# Side-chain replacements in an antibody Fv against an ATP synthase delta/epsilon subunit domain

The target is the ATP synthase F1 complex delta/epsilon subunit N-terminal domain-containing protein from Bacteroidota.

Target sequence: MKIQILTPETVIFDGEVDSVLLPGKNGEFHIMKNHAAIVSALEYGKVKIFVKDIEEKYAKHFTKENRPESVYAFPIKSGVLEFNSNKGIILAE

Starting Fv, with VH and VL each numbered sequentially: VH: EVQLVQSGAEVKKPGESLKISCKGSGYSSSFGLVGWVRQMPGKGLEWMGLIILPGGLTEYSPSFQGQVTISADKSITTAYLQWSSLKASDTAMYYCARSRGFGSFDLGSWGQGTLVTVSS VL: DIVMTQTPLSSPVTLGQPASISCRSSQSLRLSNDSSLLSWLQQRPGQPPRLLIYEGLKRASGVPDRFSGSGAGTDFTLKISRVEAEDVGVYYCMQFMFITVTFGGGTKVEIK

Backbone model:
Amino acid sequence: MKIQILTPETVIFDGEVDSVLLPGKNGEFHIMKNHAAIVSALEYGKVKIFVKDIEEKYAKHFTKENRPESVYAFPIKSGVLEFNSNKGIILAE
Amino acid sequence: EVQLVQSGAEVKKPGESLKISCKGSGYSSSFGLVGWVRQMPGKGLEWMGLIILPGGLTEYSPSFQGQVTISADKSITTAYLQWSSLKASDTAMYYCARSRGFGSFDLGSWGQGTLVTVSS
Amino acid sequence: DIVMTQTPLSSPVTLGQPASISCRSSQSLRLSNDSSLLSWLQQRPGQPPRLLIYEGLKRASGVPDRFSGSGAGTDFTLKISRVEAEDVGVYYCMQFMFITVTFGGGTKVEIK
Repeated sequence: MKIQILTPETVIFDGEVDSVLLPGKNGEFHIMKNHAAIVSALEYGKVKIFVKDIEEKYAKHFTKENRPESVYAFPIKSGVLEFNSNKGIILAE
Repeated sequence: EVQLVQSGAEVKKPGESLKISCKGSGYSSSFGLVGWVRQMPGKGLEWMGLIILPGGLTEYSPSFQGQVTISADKSITTAYLQWSSLKASDTAMYYCARSRGFGSFDLGSWGQGTLVTVSS
Repeated sequence: DIVMTQTPLSSPVTLGQPASISCRSSQSLRLSNDSSLLSWLQQRPGQPPRLLIYEGLKRASGVPDRFSGSGAGTDFTLKISRVEAEDVGVYYCMQFMFITVTFGGGTKVEIK
């Protein structure tokens, strides 16, 4: 599924991911392929992308987490997710 | 506060190309959604599509997909709406609009409009 | 597509009297934080549209307090408590879900 992560200053990520884990009002929630359409506010926490390969120009924005899978985390103070038809846009600060 | 200034009125013939502009002032490296809206004479507002800045991702209303091109200049805060071949039915007022701020889903700032007249 | 239905189409009003405009969406516009992605726009004759209300009920900067929004989910109302001559124009609701905008058909407010 295609995910873009944007801040007011720059594009943090634009590419294909396996899934994304997001900080919601009631804890983290997971967006996977074929997830229903959703618009959600994001809380203080980390946007975590599950991806095998990450382009070097984007990798600099992320911290790789110690897990069996490749998980890359980007900290946010707040944001909005809009996801529909396997395409997601995250506007974060 | 963001201000949007559009290019001047255009009088064109069918088949001609046209590119109109929307320049933001008070706009720095801030990201934003810039949309285009058509208003045919005496009619309501019609959504054409948008461009997301930075990055330049475009999304078009189904009615306008393949009919127009939305673009922006990376080095300045100018968005464009372009036709490759105008039709008389393209005669309308065209507005650009921008979200109030990052992460807002509204149209908080509007340009003054560009009147496009397409006649034989 | 989310369909936005506005009523009435025309609202002739005596100066100083209230006006009320309804907007209904074909789908819920409610976010997880209970706000709604519904805006109200005003277009005075010969002018561009202007944002009045965002998130269903919040007044934009510089909008007089005689304008108020209410409702949530699928049913929304714009009220003008006392109509002034400068309030003549067309009012639109709009939704901005999923990076897509849909406008209502508009309501013309005019002075009797």

All structures and outcomes described here are computed predictions, and none has been confirmed by experiment.

## VL Leu31 to Asn

The starting Fv serves as the reference, meaning the best design so far. Its VL Leu31, in CDR-L1, rests against target Val39. With Asn in its place, the design ranks lower and is set aside. No reliable pose is predicted, so the loss of a nonpolar contact is only a possible cause.

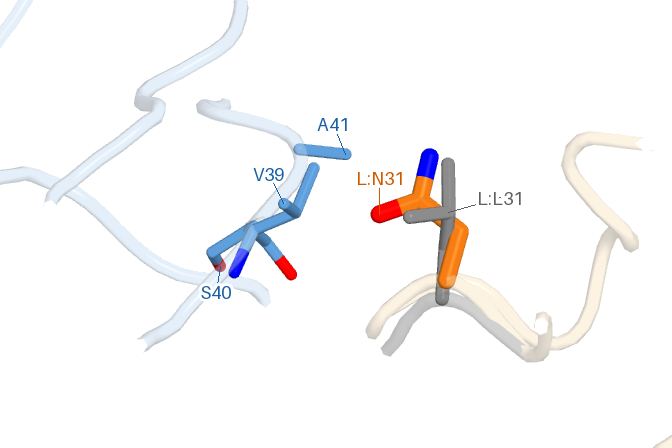
VL Leu31 to Asn, overlaid on the reference pose, with the old side chain in gray, the new one in orange and target Val39, Ser40 and Ala41 in blue. Each close-up shows one of several predicted models, with close polar atoms joined by dashes; the text counts only contacts that most of the models share.

## VH Ser29 to Arg and VL Asn33 to Asp

Arg replaces VH Ser29, which grazes target Pro8, and Asp replaces VL Asn33, which has no stable partner. The design scores about level with the reference, which is kept. Arg29 lies against target Pro8 and Asp33 just reaches target Ala41, contacts that offer neither new charge a counterpart.

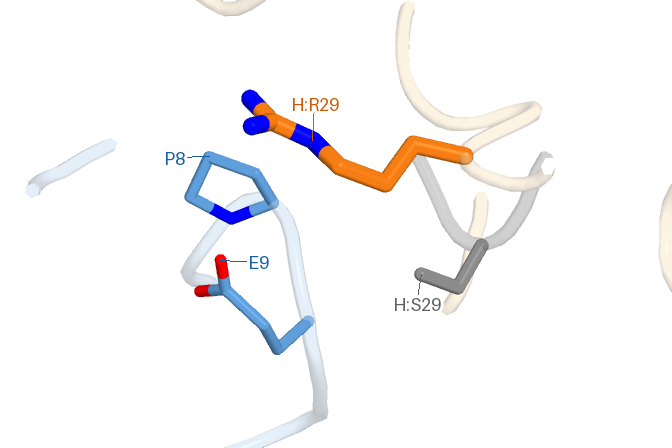
VH Ser29 to Arg beside target Pro8 and Glu9.

## VH Phe105 to Lys

VH Phe105 in CDR-H3, which contacts target Glu82 and Leu91, becomes Lys. The modelled interface neither improves nor deteriorates appreciably, and Phe stays. Lys105 gives up Leu91 but forms a salt bridge with Glu82, so the ion pair may roughly repay the lost packing.

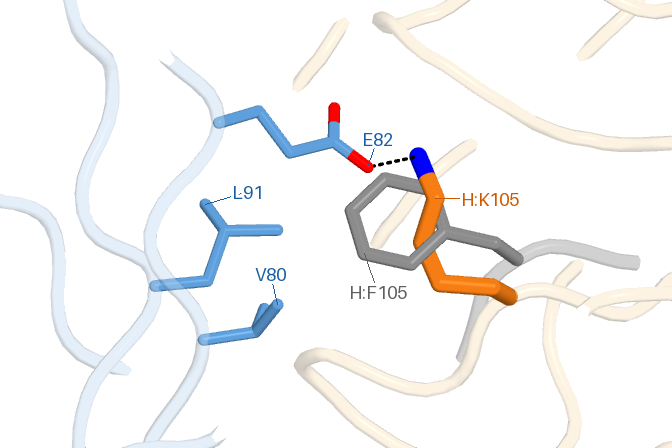
VH Phe105 to Lys with target Val80, Glu82 and Leu91.

## VL Leu31 to Gln and VL Phe98 to Gln

Gln replaces both VL Leu31, a neighbour of target Val39, and VL Phe98 in CDR-L3, which covers target Ala37 and Val39 and hydrogen-bonds through its backbone to target Glu82. The result is a far poorer predicted binder and has no dependable pose. Stripping two hydrophobic side chains from one patch is a plausible cause, although their shares cannot be separated.

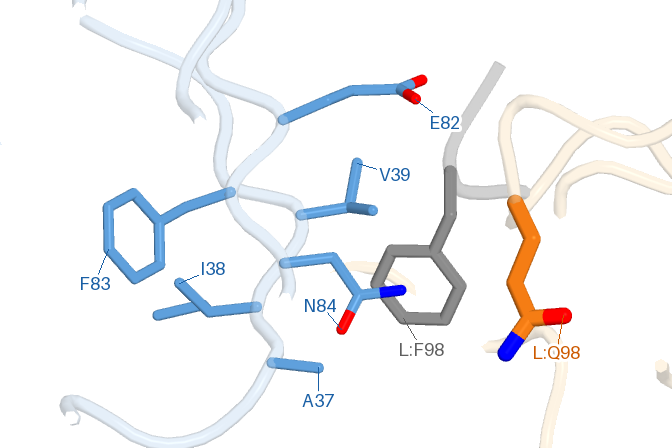
VL Phe98 to Gln, overlaid on the reference pose, near target Ala37, Val39 and Glu82.

## VH Gly55 to Asn

VH Gly55 in CDR-H2, in marginal contact with target Val11, becomes Asn. The ranking is essentially unchanged, and the reference stands. Asn55 meets target Leu6 and Val11 while VH Phe31 loses its packing against target Pro8, and the two changes may cancel.

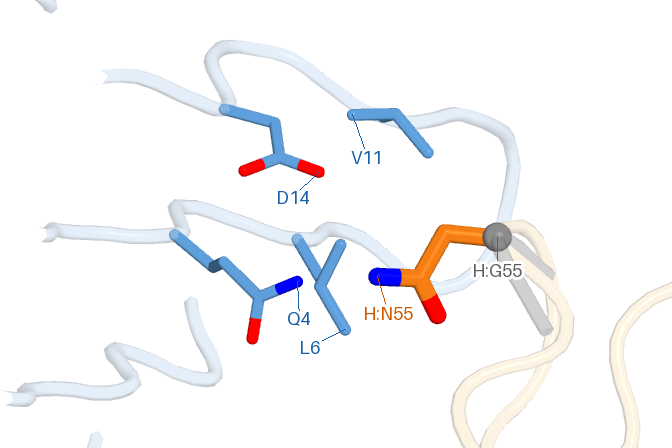
VH Gly55 to Asn with target Gln4, Leu6, Val11 and Asp14.

## VH Phe102 to Met and VL Phe98 to Ser

VH Phe102 in CDR-H3 sits between two target segments, Leu6 through Pro8 and Leu91 through Glu93. It becomes Met, while VL Phe98, over target Ala37 and Val39, becomes Ser. This design scores far below the reference. Its placement is uncertain, perhaps because two aromatic anchors disappear at once.

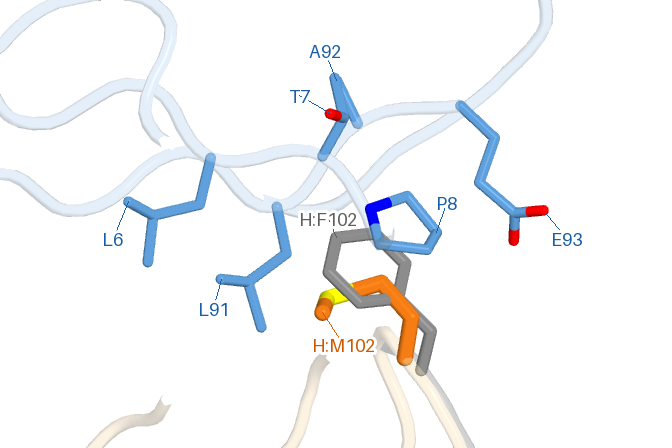
VH Phe102 to Met, overlaid on the reference pose, among target Leu6, Pro8, Leu91 and Glu93.

## VH Ser30 to Trp and VH Pro54 to Phe

Trp replaces VH Ser30, which brushes target Pro8, and Phe replaces VH Pro54, which leans on target Thr10. The modelled interface deteriorates, and neither replacement is kept. The large rings might crowd the interface or reshape the loops, but there is no trustworthy pose to check this against.

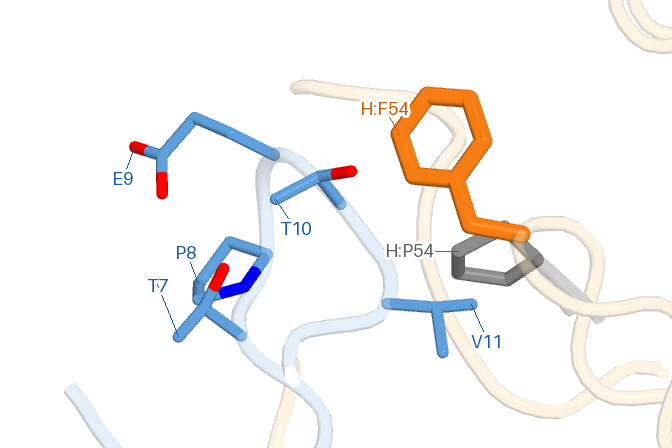
VH Pro54 to Phe beside target Thr7 through Val11.

## VH Gly103 to Leu and VL Ile99 to Leu

VH Gly103 only skims target Val80 and Leu91, whereas VL Ile99 contacts target Ile89 and makes a backbone hydrogen bond to target Glu82. With Leu at both positions, the design ranks far higher and becomes the reference.

VH Leu103 spreads over target Ser78, Gly79, Leu91 and Glu93. VL Leu99 preserves the earlier interactions and adds packing against target Glu82. Filling the space that glycine leaves over the target strands is the likeliest explanation, though neither replacement is tested alone.

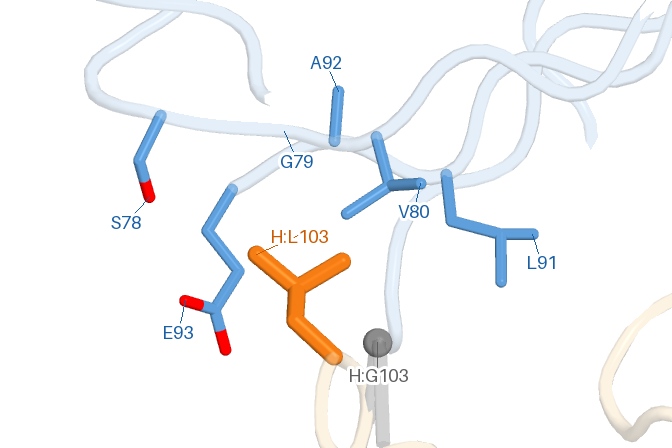
VH Gly103 to Leu against target Ser78 through Val80 and Leu91 through Glu93.

## VH Leu57 to Arg and VL Leu31 to Ser

VH Leu57, against target Gln4, becomes Arg, and VL Leu31, against target Val39, becomes Ser. The design is a comparable predicted binder and is not adopted. Arg57 hydrogen-bonds to Gln4, and Ser31 still touches Val39, while VL Ser32 trades a hydrogen bond to the backbone of target Ala41 for one to that of Val39. The contacts appear to rearrange without net gain.

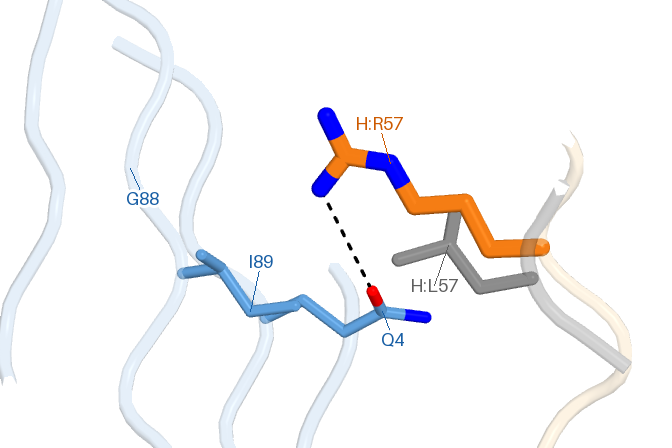
VH Leu57 to Arg near target Gln4, Gly88 and Ile89.

## VL Asn33 to Glu

VL Asn33, which in the current reference lies against target Ala41, becomes Glu. This design scores above the reference and takes its place. Glu33 forms a salt bridge with target Lys25, and nearby VL Leu31 gains contact with target Ser40 and Ala41. The earlier Asp makes no such bridge, which suggests that the extra methylene of Glu supplies the reach, although Asp is tested in a different background.

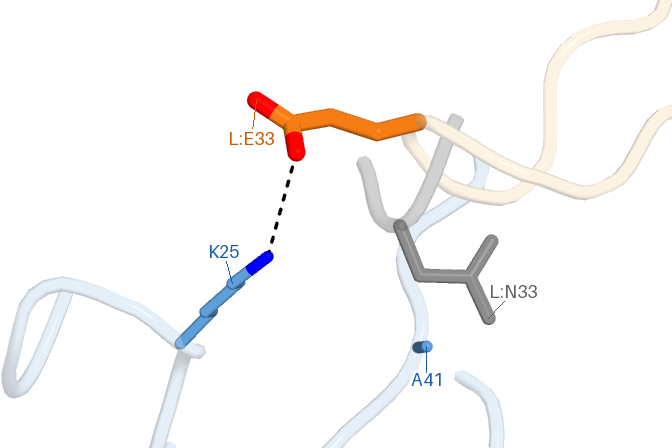
VL Asn33 to Glu with target Lys25 and Ala41.

## VH Gly55 to Ala and VH Leu103 to His

Ala replaces VH Gly55, at the edge of target Val11, and His replaces VH Leu103, which covers target Ser78, Gly79, Leu91 and Glu93. The modelled interface improves, and both replacements are carried forward.

His103 retains those contacts, extends to target Val80 and Ala92, and hydrogen-bonds to Ser78 and Glu93. Its flat, polar ring seems suited to a hydrophobic patch bordered by polar groups. Ala55 settles against target Leu6 and may share the credit.

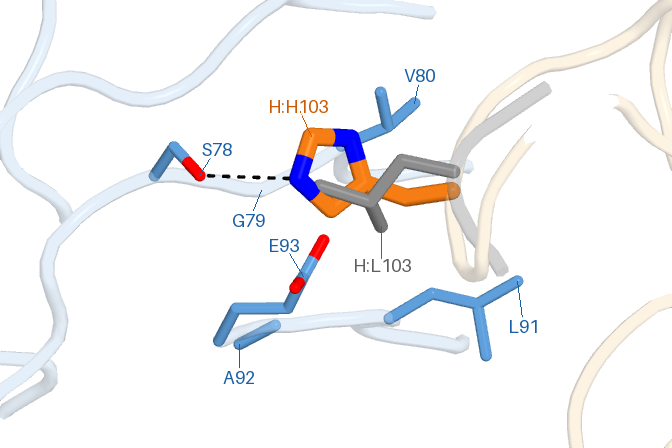
VH Leu103 to His among target Ser78, Val80, Leu91 and Glu93.

## VH Phe105 to Trp and VL Phe98 to Trp

VH Phe105 now touches target Val80, Glu82 and Leu91, and VL Phe98 touches target Ile38, Val39, Glu82 and Asn84. Enlarging both to Trp gives a design that ranks far lower. Trp105 holds only Leu91, while Trp98 leaves Ile38 and Val39 and picks up target Phe83. One or both indoles are probably too bulky to sit as the phenyl rings do.

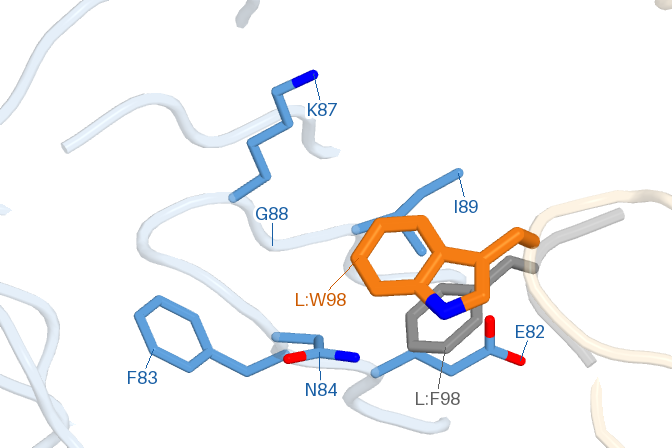
VL Phe98 to Trp, with the reference overlaid on the new pose, near target Glu82, Phe83 and Asn84.

## VH Ala55 to Phe

VH Ala55, whose partner is target Leu6, becomes Phe. The design is a poorer predicted binder, so Ala stays. The ring adds target Glu9, Thr10 and Val11, but VH Phe102 loses Leu6 and VH His103 loses its hydrogen bond to target Ser78. Bulk here seems to gain local contact by disturbing CDR-H3.

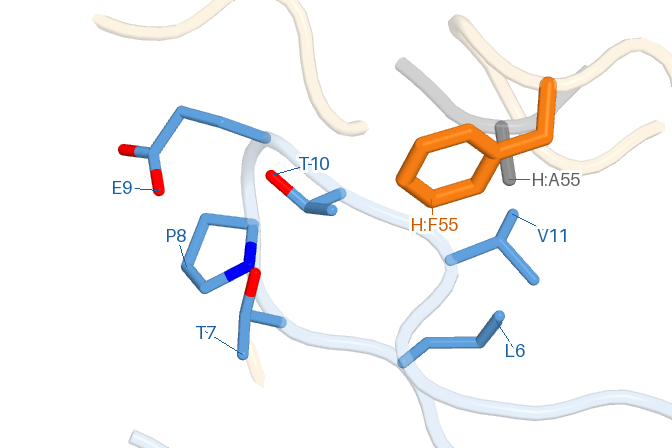
VH Ala55 to Phe along target Leu6 through Val11.

## VH Leu57 to Arg and VL Leu31 to Ser in the updated reference

The same pair of replacements recurs in a changed setting. VH Leu57, which becomes Arg, now only grazes target Gln4 and Ile89. VL Leu31, which becomes Ser, contacts target Ser40, Ala41 and Val80 and shares a backbone hydrogen bond with Ala41. The design scores far below the reference.

Arg57 again bonds to Gln4, but Ser31 touches only target Val39, and VH Ile52 and Ala55 both lose target Leu6. A once neutral pair may be costly because Leu31 now has more to lose, or because Arg57 unsettles CDR-H2.

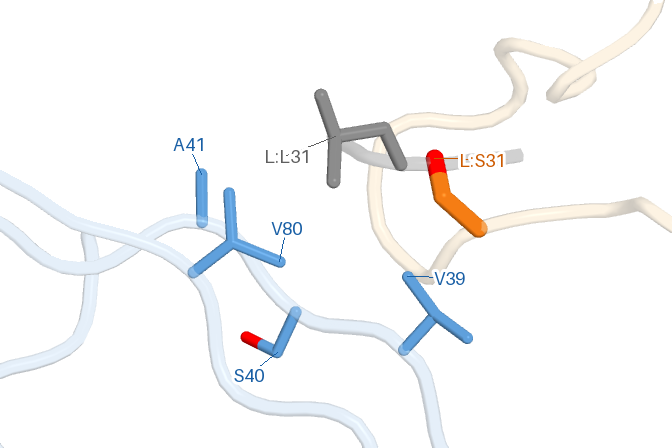
VL Leu31 to Ser with target Val39, Ser40, Ala41 and Val80.

## VH His103 to Gln and VL Leu99 to His

Gln replaces VH His103, the hydrogen-bond partner of target Ser78 and Glu93, and His replaces VL Leu99, which engages target Glu82 and Ile89. The modelled interface deteriorates sharply. Gln103 keeps those hydrogen bonds and adds one to the backbone of target Gly79, yet no longer packs against target Ser78, Val80 or Ala92. His99 still reaches Glu82 and Ile89. The cost may lie in lost ring packing, in a polar group beside Ile89, or in both.

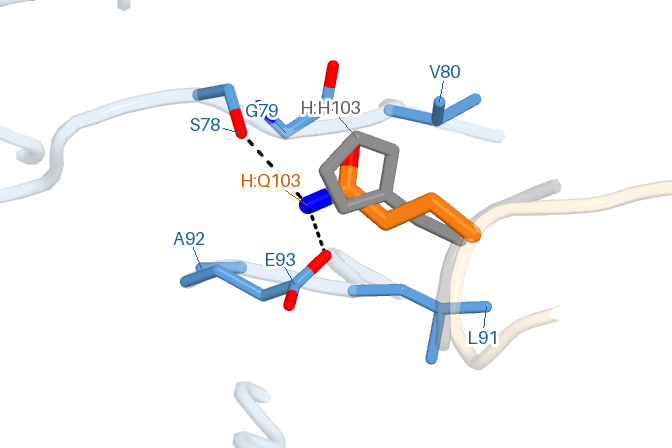
VH His103 to Gln among target Ser78 through Val80 and Leu91 through Glu93.

## VH Phe105 to Pro and VL Phe98 to Thr

VH Phe105, on target Val80, Glu82 and Leu91, becomes Pro, and VL Phe98, on target Ile38, Val39, Glu82 and Asn84, becomes Thr. The result is a much poorer predicted binder that cannot be placed with confidence. Since Lys is tolerated at VH 105 in the starting Fv, the likelier causes are proline's constrained backbone and the missing ring at VL 98.

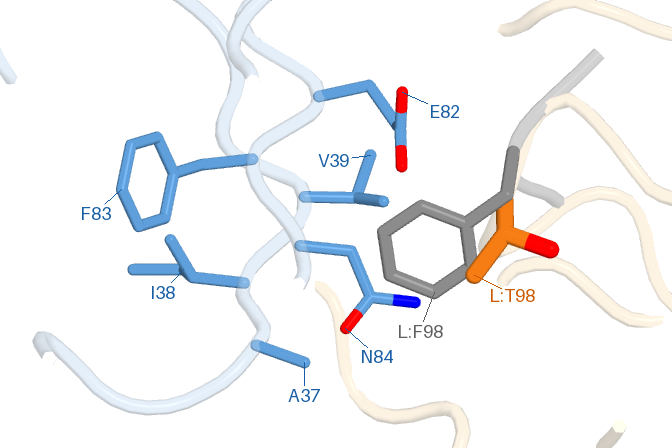
VL Phe98 to Thr near target Ile38, Val39, Glu82 and Asn84.

## VH Phe102 to Ile

Ile replaces VH Phe102, which contacts target Leu6, Thr7, Pro8, Leu91 and Glu93. The design ranks far lower. Ile102 retains Thr7, Pro8 and Glu93 but misses both leucines. Hydrophobicity alone thus appears insufficient, and the position probably needs the length and flat face of the ring.

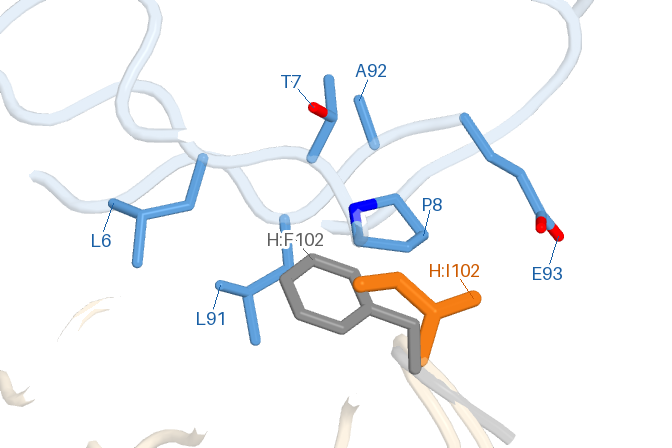
VH Phe102 to Ile between target Leu6 through Pro8 and Leu91 through Glu93.

## VH Phe31 to Ser and VH Phe102 to Ser

Ser replaces both VH Phe31, which rests on target Pro8, and VH Phe102, which spans target Leu6 through Pro8, Leu91 and Glu93. This design scores far below the reference. Both serines touch only Pro8, and VH His103 and VL Phe98 also lose some packing. The result fits an anchoring role for Phe102, while the contribution of Phe31 remains unresolved.

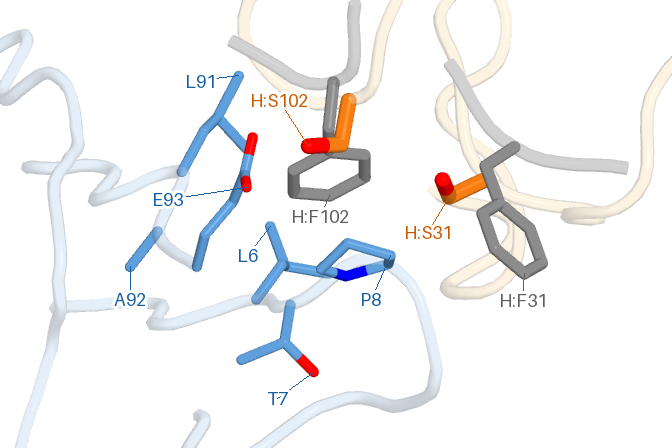
VH Phe31 to Ser and VH Phe102 to Ser with target Leu6, Pro8, Leu91 and Glu93.

## VH Ala55 and His103 with VL Glu33 and Leu99

The best design overall differs from the starting Fv by VH Gly55 to Ala, VH Gly103 to His, VL Asn33 to Glu and VL Ile99 to Leu. It ranks far higher than the start, and its interface is predicted with confidence.

Its sequence is: VH: EVQLVQSGAEVKKPGESLKISCKGSGYSSSFGLVGWVRQMPGKGLEWMGLIILPAGLTEYSPSFQGQVTISADKSITTAYLQWSSLKASDTAMYYCARSRGFHSFDLGSWGQGTLVTVSS VL: DIVMTQTPLSSPVTLGQPASISCRSSQSLRLSEDSSLLSWLQQRPGQPPRLLIYEGLKRASGVPDRFSGSGAGTDFTLKISRVEAEDVGVYYCMQFMFLTVTFGGGTKVEIK

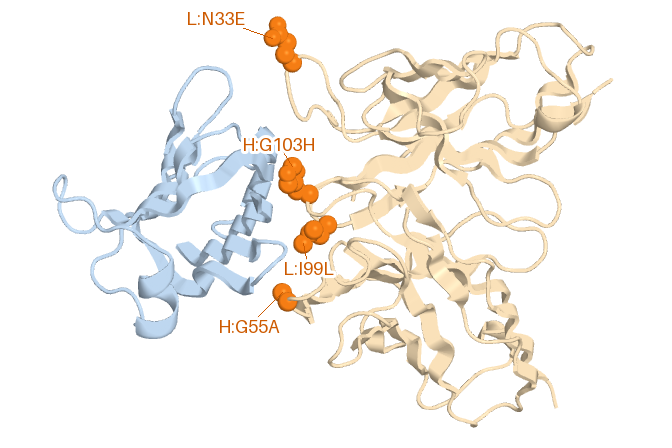
The whole final complex, with the target in pale blue, the Fv in pale orange and the side chains that differ from the start as orange spheres.

The predictions favor a CDR-H3 that closely covers the target strands around Leu91. This means Phe at VH 102, reaching target Leu6 and Leu91, and a space-filling residue at VH 103, where His combines packing with hydrogen bonds to target Ser78 and Glu93. VH 105 accepts Phe beside target Glu82, or Lys at least in the starting background, and VH 55 suits a small residue such as Ala.

In VL, they favor Glu33 opposite target Lys25, Leu31 against target Ser40, Ala41 and Val80, and Phe98 and Leu99 packing on the strands while their backbones bond to target Glu82. The evidence for those last two comes only from paired replacements.

The predictions disfavor removing the ring at VH 102 or adding one at VH 55, and every design that alters VL Phe98 fares much worse. Extra contacts are of little use when they displace existing ones, and replacements tolerated in one reference can become costly once the neighbouring residues have settled differently.